# Editing an antibody Fv against a LytTR family regulator

Our target is a LytTR family transcriptional regulator from the Terrabacteria group.

Target sequence: MKLNILEDKNQKEIEIDIRCPKIDDKINKLANIINTYYFTIQGKKDDVFEVLQLDNIYYFESVENKVFAYLPQDVYEVNFKINELASMLESTSFIQVAKPIVLNINKIKKIKPLVNGRMLAILDNEEKVVITRVYAQAFKKKLNV

Starting Fv, with each chain numbered sequentially: VH: EVQLLESGGGLVQPGGSLRLSCAASGFSVEYFAMSWVRQAPGKGLEWVSAIEGLTGSTYYADSVKGRFTISRDNSKNTLYLQMNSLRAEDTAVYYCAKGRYSFAYWGQGTLVTVSS VL: DIQMTQSPSSLSASVGDRVTITCRASQSIDDDLNWYQQKPGKAPKLLIYAADELRSGVPSRFSGSGSGTDFTLTISSLQPEDFATYYCQQDYSSPYYTFGQGTKVEIK

Co-folded model of the target and the binder:
Amino acid sequence: MKLNILEDKNQKEIEIDIRCPKIDDKINKLANIINTYYFTIQGKKDDVFEVLQLDNIYYFESVENKVFAYLPQDVYEVNFKINELASMLESTSFIQVAKPIVLNINKIKKIKPLVNGRMLAILDNEEKVVITRVYAQAFKKKLNV
Amino acid sequence: EVQLLESGGGLVQPGGSLRLSCAASGFSVEYFAMSWVRQAPGKGLEWVSAIEGLTGSTYYADSVKGRFTISRDNSKNTLYLQMNSLRAEDTAVYYCAKGRYSFAYWGQGTLVTVSS
Amino acid sequence: DIQMTQSPSSLSASVGDRVTITCRASQSIDDDLNWYQQKPGKAPKLLIYAADELRSGVPSRFSGSGSGTDFTLTISSLQPEDFATYYCQQDYSSPYYTFGQGTKVEIK
Repeated sequence: MKLNILEDKNQKEIEIDIRCPKIDDKINKLANIINTYYFTIQGKKDDVFEVLQLDNIYYFESVENKVFAYLPQDVYEVNFKINELASMLESTSFIQVAKPIVLNINKIKKIKPLVNGRMLAILDNEEKVVITRVYAQAFKKKLNV
Repeated sequence: EVQLLESGGGLVQPGGSLRLSCAASGFSVEYFAMSWVRQAPGKGLEWVSAIEGLTGSTYYADSVKGRFTISRDNSKNTLYLQMNSLRAEDTAVYYCAKGRYSFAYWGQGTLVTVSS
Repeated sequence: DIQMTQSPSSLSASVGDRVTITCRASQSIDDDLNWYQQKPGKAPKLLIYAADELRSGVPSRFSGSGSGTDFTLTISSLQPEDFATYYCQQDYSSPYYTFGQGTKVEIK
């Protein structure tokens, strides 16, 4: 792998070109990691809006028709539905794992099988998230397993 | 930095009441599961009560159910344990702890002594 | 209720020893088992979660193993700061939890 980093004072935004013989799962995973570190989403807490970096978010969860982003020690309301987040974040390390949950796969330490085609993700903050059967196959593909 | 500080312990007679406080900093008590865990002198750890994050659902060990009430005041970022009808066997150091499955953060504890 | 039984209740060991503590659940709890260290007058400290996941900042001489009913905490080379009481705790029945009775590790 060859990495070139070029400083250009006229550049308005970071530009990343990945040149490869074939776009495969390894290249797609790399792109997802880059996007997760770079992009942000707006959250609200106590009537204050803040810019949240995606890489700091463990998961989004819908509770009582509101959607929340869970950070290590904070929770913010976000103005998106779960299906919108799943679509918006498709090119990141986030994936829908249950009807109300979009999970950051970068936060997973261990995955174990459960009964009836479900799985359990153990996160690096000691939380546990169930991947339901409907989402299990897409989840496995996102992990490249 | 997550910090938890218990207060409100002391000496109380059997049948009395006491309210413990756990002042939290570094996170909002409104959103994260918290528990009270106690330890009688020279004894092991015993889970007492839990409150869930967003839902605020409460849970109690059988030994304290009906006598103890866990609650929180989100504006003061403080967890409480109201202890009523206290018994000698409730004598312990009471810890507040943060976590849903494992308890990753603990306060230093406050001593409750129930004695005549 | 899920009962957690630790063995031994206490042990004496020297610095550098390999120490093994066991925890047995009264029913299968999968790998929903956590380990804590507690020094006198201090709050417990989480060492291991999910049976074998080392918490960030915990020395690598600590390791956990087991699944189902039988679990083990191992200290590969005991250090002076490791003399403490160790507790296991199940979270299989979350939001209800049970601790083992503790294992005291003393200097020989």

All the structures and outcomes here are computed, and none comes from an experiment.

1. We begin with heavy Y31H + light A50P. Heavy Tyr31 rests on target Val75, while light Ala50 touches target Ile122 and makes a backbone hydrogen bond to Lys110. The predicted effect on the binder's hold: far looser than the starting design, which remains our reference. No reliable pose emerges. Proline may distort the light loop's backbone, but we cannot separate the two edits.

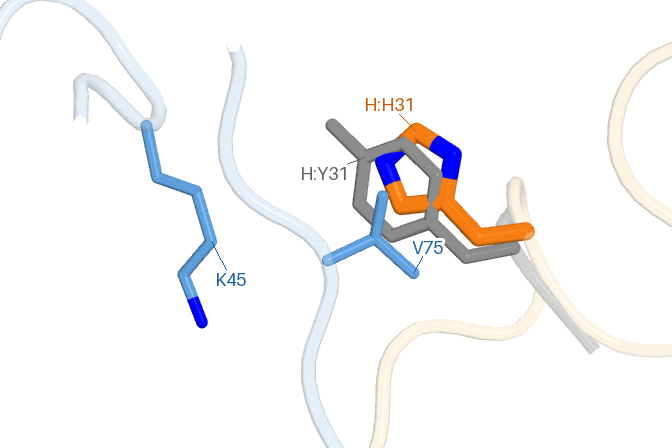
Heavy Y31H is laid onto the earlier pose, with the old side chain gray, the new one orange, and target Lys45 and Val75 blue. Each close-up shows one of several predicted models, with close polar atoms joined by dashes; the description keeps to bonds found in a majority of the models.

2. Next comes heavy Y101A + light E53N. Heavy Tyr101 lies against target Glu127 and Lys128, and light Glu53 forms a salt bridge with target Lys109 and touches Lys110. This binder is predicted to underperform the reference badly. Its placement is uncertain, plausibly because it gives up an aromatic surface and a charge pair together.

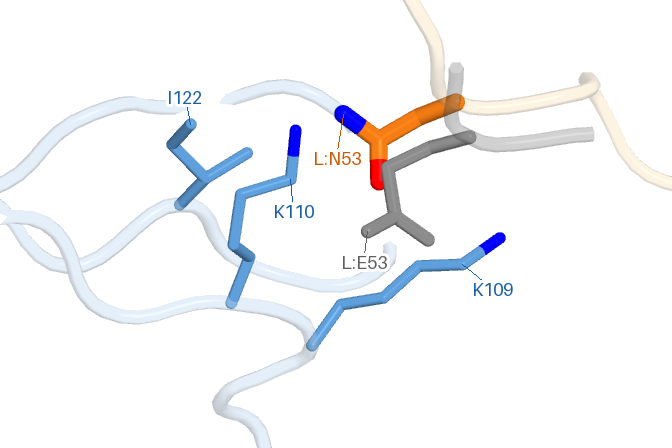
Light E53N is shown with target Lys109, Lys110 and Ile122.

3. Now take heavy Y101P + heavy A104S, both in CDR-H3. Tyr101 has those same contacts, and Ala104 only grazes target Glu126. Against the target, this form is predicted to perform far worse than the reference. We have no trustworthy pose, but proline both removes the ring and constrains the backbone, which could reshape the loop.

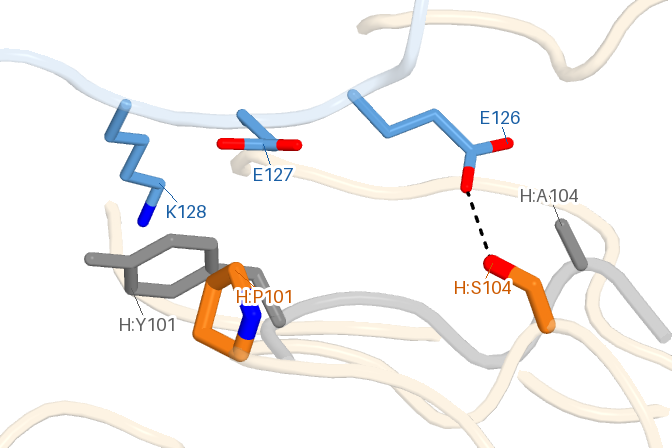
Heavy Y101P + heavy A104S appear beside target Glu126, Glu127 and Lys128.

4. This step makes light D31N + light D32E in CDR-L1. Asp31 forms salt bridges with target Lys110 and Lys112, and Asp32 with target Lys112 and Lys128. With these edits, we expect a far less stable complex. The binder finds no convincing position. Losing one charge and moving another outward may spoil the fit to these lysines.

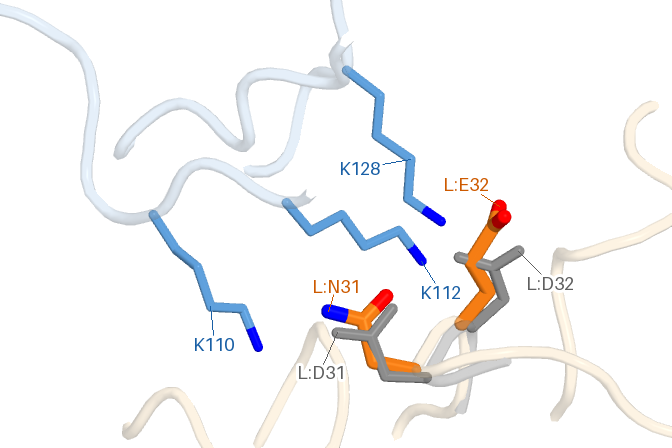
Light D31N + light D32E are laid onto the earlier pose near target Lys110, Lys112 and Lys128.

5. Consider heavy Y101D + heavy Y105R. Tyr101 leans on target Glu127 and Lys128, and Tyr105 hydrogen-bonds to target Gln73. The computed effect on the hold: much looser. Without a dependable pose, we can only infer that trading a ring for an acid near target Glu127 is costly, and the arginine may contribute too.

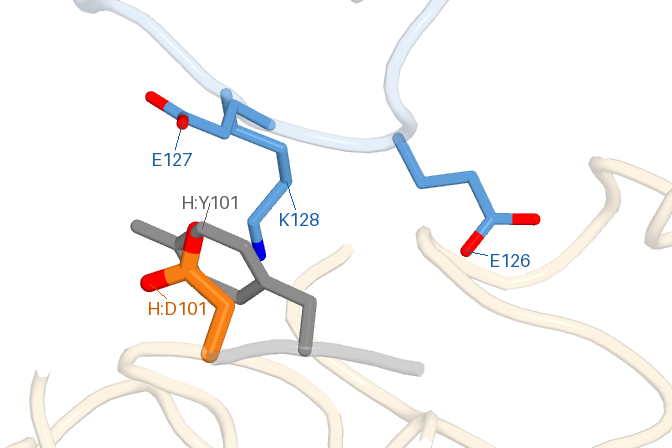
Heavy Y101D is drawn with target Glu126, Glu127 and Lys128.

6. We turn to heavy L54V + light D31Y. Heavy Leu54, in CDR-H2, sits on target Val63 and Phe68, while light Asp31 pairs with target Lys110 and Lys112. This binder is predicted to outbind the reference, so both edits carry forward. The valine keeps the leucine's partners, and the tyrosine spreads over target Lys112, Leu114 and Leu120. Covering those leucines may repay the lost salt bridges. Other contacts shift too: heavy Arg100 gains a salt bridge to target Glu61, and heavy Tyr101 leaves target Glu127.

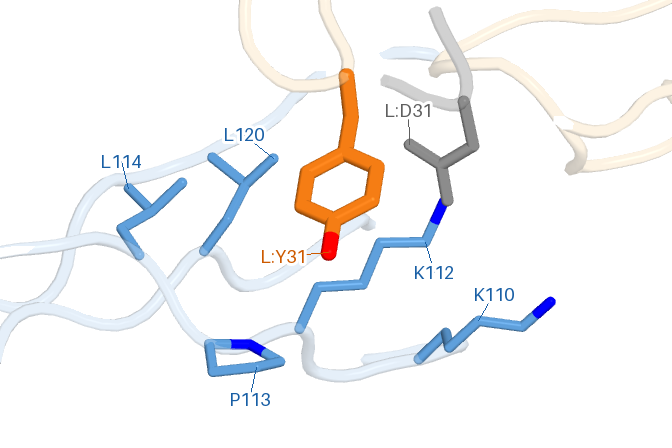
Light D31Y appears among target Lys110, Lys112, Pro113, Leu114 and Leu120.

7. Here we have heavy E30Q + heavy F32D in CDR-H1. Glu30 sits near the like-charged target Asp46, and Phe32 covers target Gln73, Asp74 and Val75. In the prediction, this form performs about on a par with the reference, which we keep. Heavy Gln30 just brushes target Lys45 and Asp46, and heavy Asp32 hardly reaches target Gln73. Reduced repulsion and new contacts, including a hydrogen bond from heavy Arg100 to target Tyr59, may offset the missing ring.

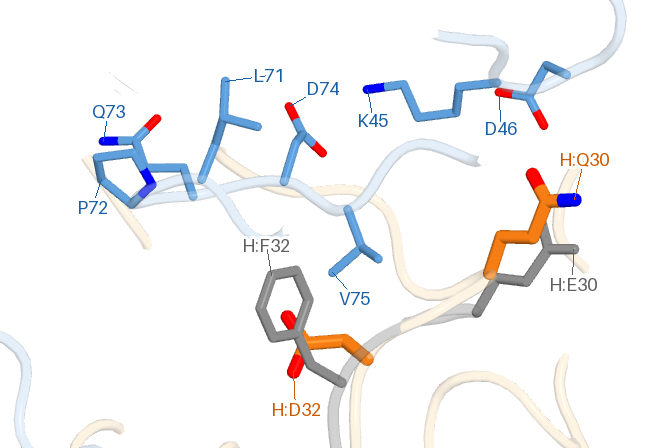
Heavy E30Q + heavy F32D are shown with target Lys45, Asp46 and Leu71 through Val75.

8. Now comes heavy Y31S + heavy V54I. Tyr31 touches target Lys45 and Val75, and Val54 touches target Val63 and Phe68. Given these edits, the complex is expected to be more stable, and this becomes the reference. Heavy Ser31 hydrogen-bonds to target Asp74, and heavy Ile54 adds target Val75 to its partners. Heavy Ser28 gains hydrogen bonds to target Lys45, Gln73 and Asp74, although heavy Lys98 loses its bond to Gln73. The smaller serine may let CDR-H1 settle closer while isoleucine fills out the hydrophobic patch.

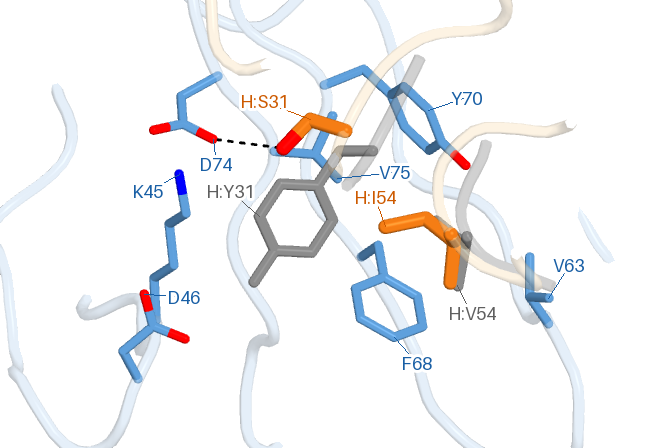
Heavy Y31S + heavy V54I appear with target residues including Lys45, Val63, Phe68, Asp74 and Val75.

9. Take heavy S31W + heavy A104F. Ser31 bonds to target Asp74 and touches Val75, while Ala104 now rests on target Glu126. The modelled effect on the hold: far looser. The new rings still meet target Val75 and Glu126, respectively, but the serine's bond is gone, and heavy Ser28 loses its bonds to target Lys45 and Gln73. The added bulk probably displaces CDR-H1.

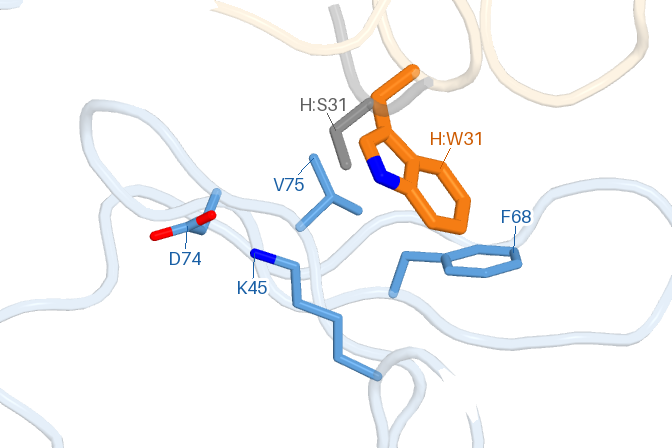
Heavy S31W is drawn beside target Lys45, Phe68, Asp74 and Val75.

10. This step is light D32L + light D91T. These aspartates, in CDR-L1 and CDR-L3, both form salt bridges with target Lys128. The edited binder is predicted to fall far short of the reference. No clear pose results, and a likely reason is that the lysine loses the acids that balance its charge.

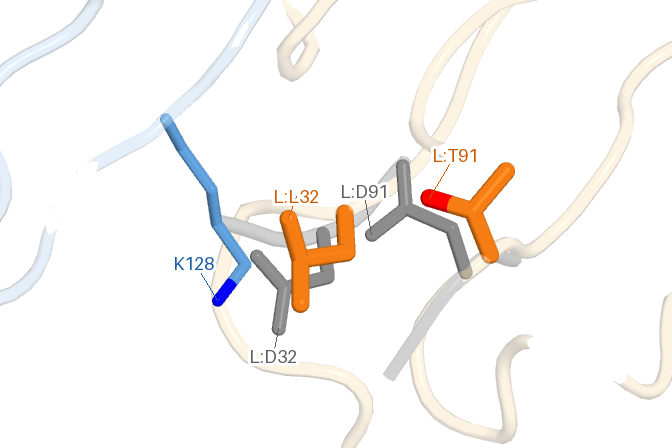
Light D32L + light D91T are shown with target Lys128.

11. Next is heavy F32E + heavy Y101F. Phe32 lies across target Gln73, Asp74 and Val75, and Tyr101 against target Lys128. This form is computed to perform worse than the reference. Heavy Phe101 keeps the lysine contact, but heavy Glu32 scarcely meets target Gln73, and heavy Ser28 loses its hydrogen bonds. Perhaps heavy Phe32 supports that network, which the reference did not yet have when an acid was tolerated in step 7.

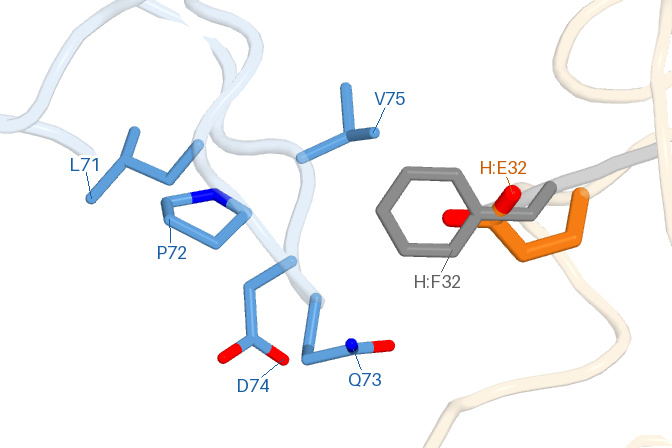
Heavy F32E appears alongside target Leu71 through Val75.

12. Now consider heavy S28T + heavy Y101F. Ser28 hydrogen-bonds to target Lys45 and Asp74 and, backbone to backbone, to Gln73. Tyr101 contacts target Lys128. With both edits, we expect a complex about as stable as before, and the reference stays. Each replacement preserves those contacts, though heavy Glu30 loses a salt bridge to target Lys45. The tyrosine's hydroxyl looks dispensable, which points toward heavy F32E as the trouble in step 11.

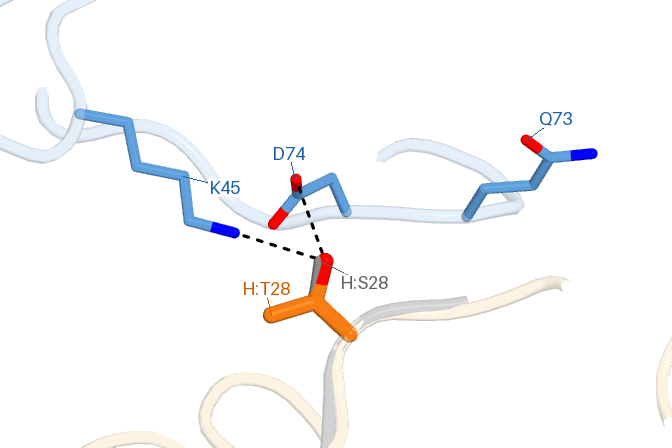
Heavy S28T is drawn with target Lys45, Gln73 and Asp74.

13. We move to light Y49V + light A50Y. The framework residue Tyr49 lies on target Ile122 and Glu126 and hydrogen-bonds to the backbone of Leu123. Light Ala50 touches target Ile122, and its backbone now bonds to Lys112. The predicted effect on the hold: looser. The valine only skims target Glu126, while the new tyrosine reaches target Lys112, Leu120, Ile122 and Lys128 but lacks the backbone bond. The added surface apparently cannot replace the original fit.

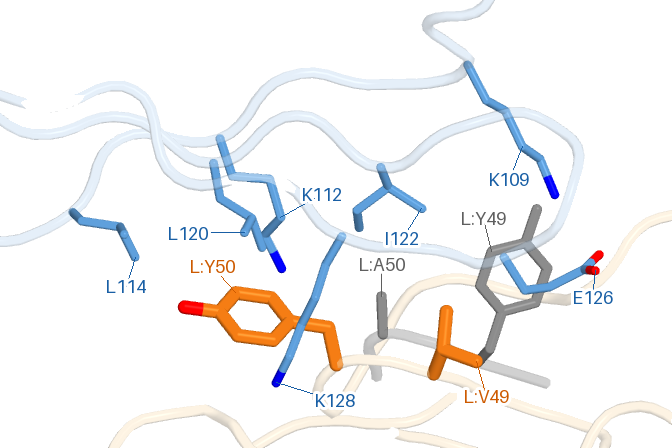
Light Y49V + light A50Y appear with target residues including Lys112, Leu120, Ile122, Glu126 and Lys128.

14. Here is heavy A33Q + light E53V. Heavy Ala33 has no consistent target contact. Light Glu53, in CDR-L2, forms salt bridges with target Lys109 and Lys110 and touches Ile122. This binder is predicted to outbind the reference, and it takes over that role. The valine nestles against those same residues, perhaps suiting the isoleucine and the lysines' hydrocarbon stems without the cost of burying a charge. The glutamine makes no lasting contact, so any contribution from it is unexplained.

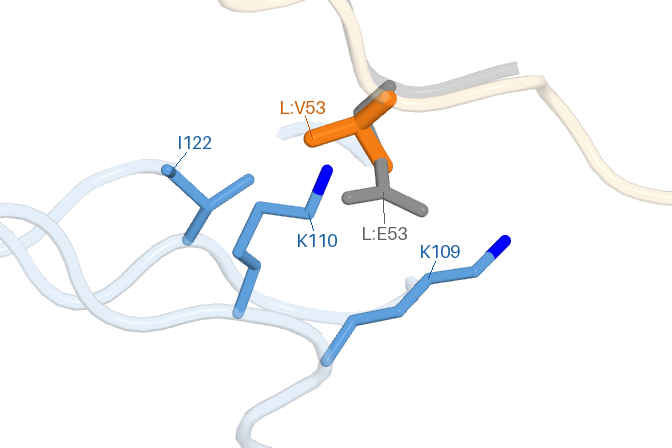
Light E53V is shown beside target Lys109, Lys110 and Ile122.

15. Now take heavy Y101H + light Y49W. Heavy Tyr101 rests on target Lys128, and light Tyr49 contacts target Ile122, Glu126 and the Leu123 backbone. Against the target, this form is predicted to perform worse than the reference. Both new rings reach target Glu127, and the histidine bonds to the Lys128 backbone. However, the Leu123 hydrogen bond disappears, light Ala50 leaves target Ile122, and light Val53 leaves target Lys110. The larger tryptophan may be prying its neighbors away.

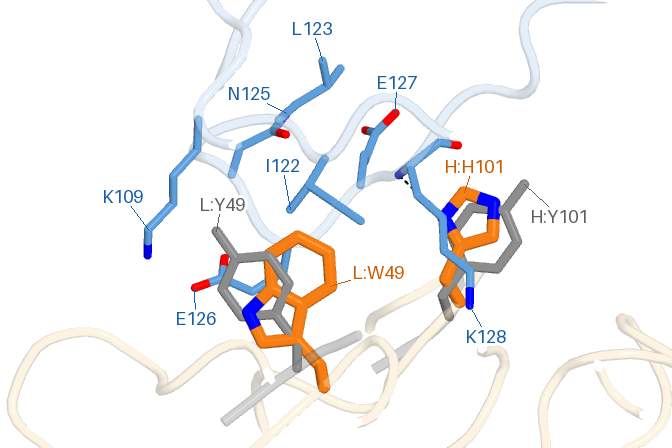
Heavy Y101H + light Y49W appear with target residues including Ile122, Leu123, Glu126, Glu127 and Lys128.

The best design is therefore the one from step 14, carrying heavy Y31S + A33Q + L54I and light D31Y + E53V. It is predicted to bind far better than the start, with a confidently modelled interface.

Its sequence: VH: EVQLLESGGGLVQPGGSLRLSCAASGFSVESFQMSWVRQAPGKGLEWVSAIEGITGSTYYADSVKGRFTISRDNSKNTLYLQMNSLRAEDTAVYYCAKGRYSFAYWGQGTLVTVSS VL: DIQMTQSPSSLSASVGDRVTITCRASQSIDYDLNWYQQKPGKAPKLLIYAADVLRSGVPSRFSGSGSGTDFTLTISSLQPEDFATYYCQQDYSSPYYTFGQGTKVEIK

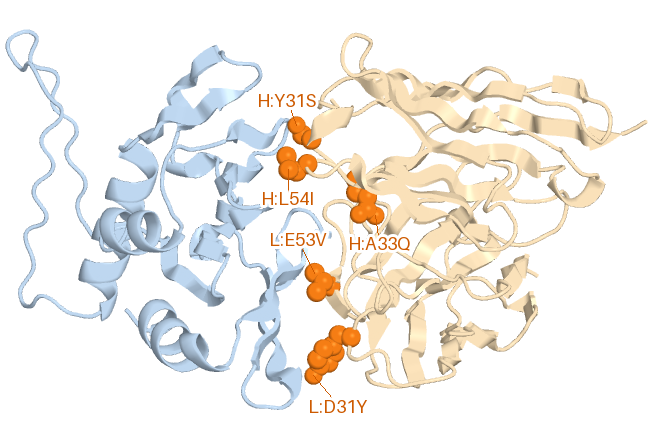
The whole final complex shows the target in pale blue, the binder in pale orange, and side chains that differ from the start as orange spheres.

So what does this target want? On the heavy chain, the predictions favor a close-fitting CDR-H1 along target Gln73 to Val75, with serine or threonine at 28, a small hydrogen-bonding residue at 31 and phenylalanine at 32. They also favor isoleucine at heavy 54 against target Val63, Phe68 and Val75, and tyrosine or phenylalanine at heavy 101 against target Lys128.

On the light chain, they favor aspartates at 32 and 91 for that same lysine, and tyrosine at 31 over target Leu114 and Leu120. Around target Ile122, they prefer light Tyr49, Ala50 and Val53, so a nearby lysine does not always call for an acid.

Because the edits come in pairs, each preference is an inference. With that caution, the predictions argue against prolines at heavy 101 or light 50, large rings at heavy 31 and 104 together, replacing light Tyr49, and stripping the acids from around target Lys128.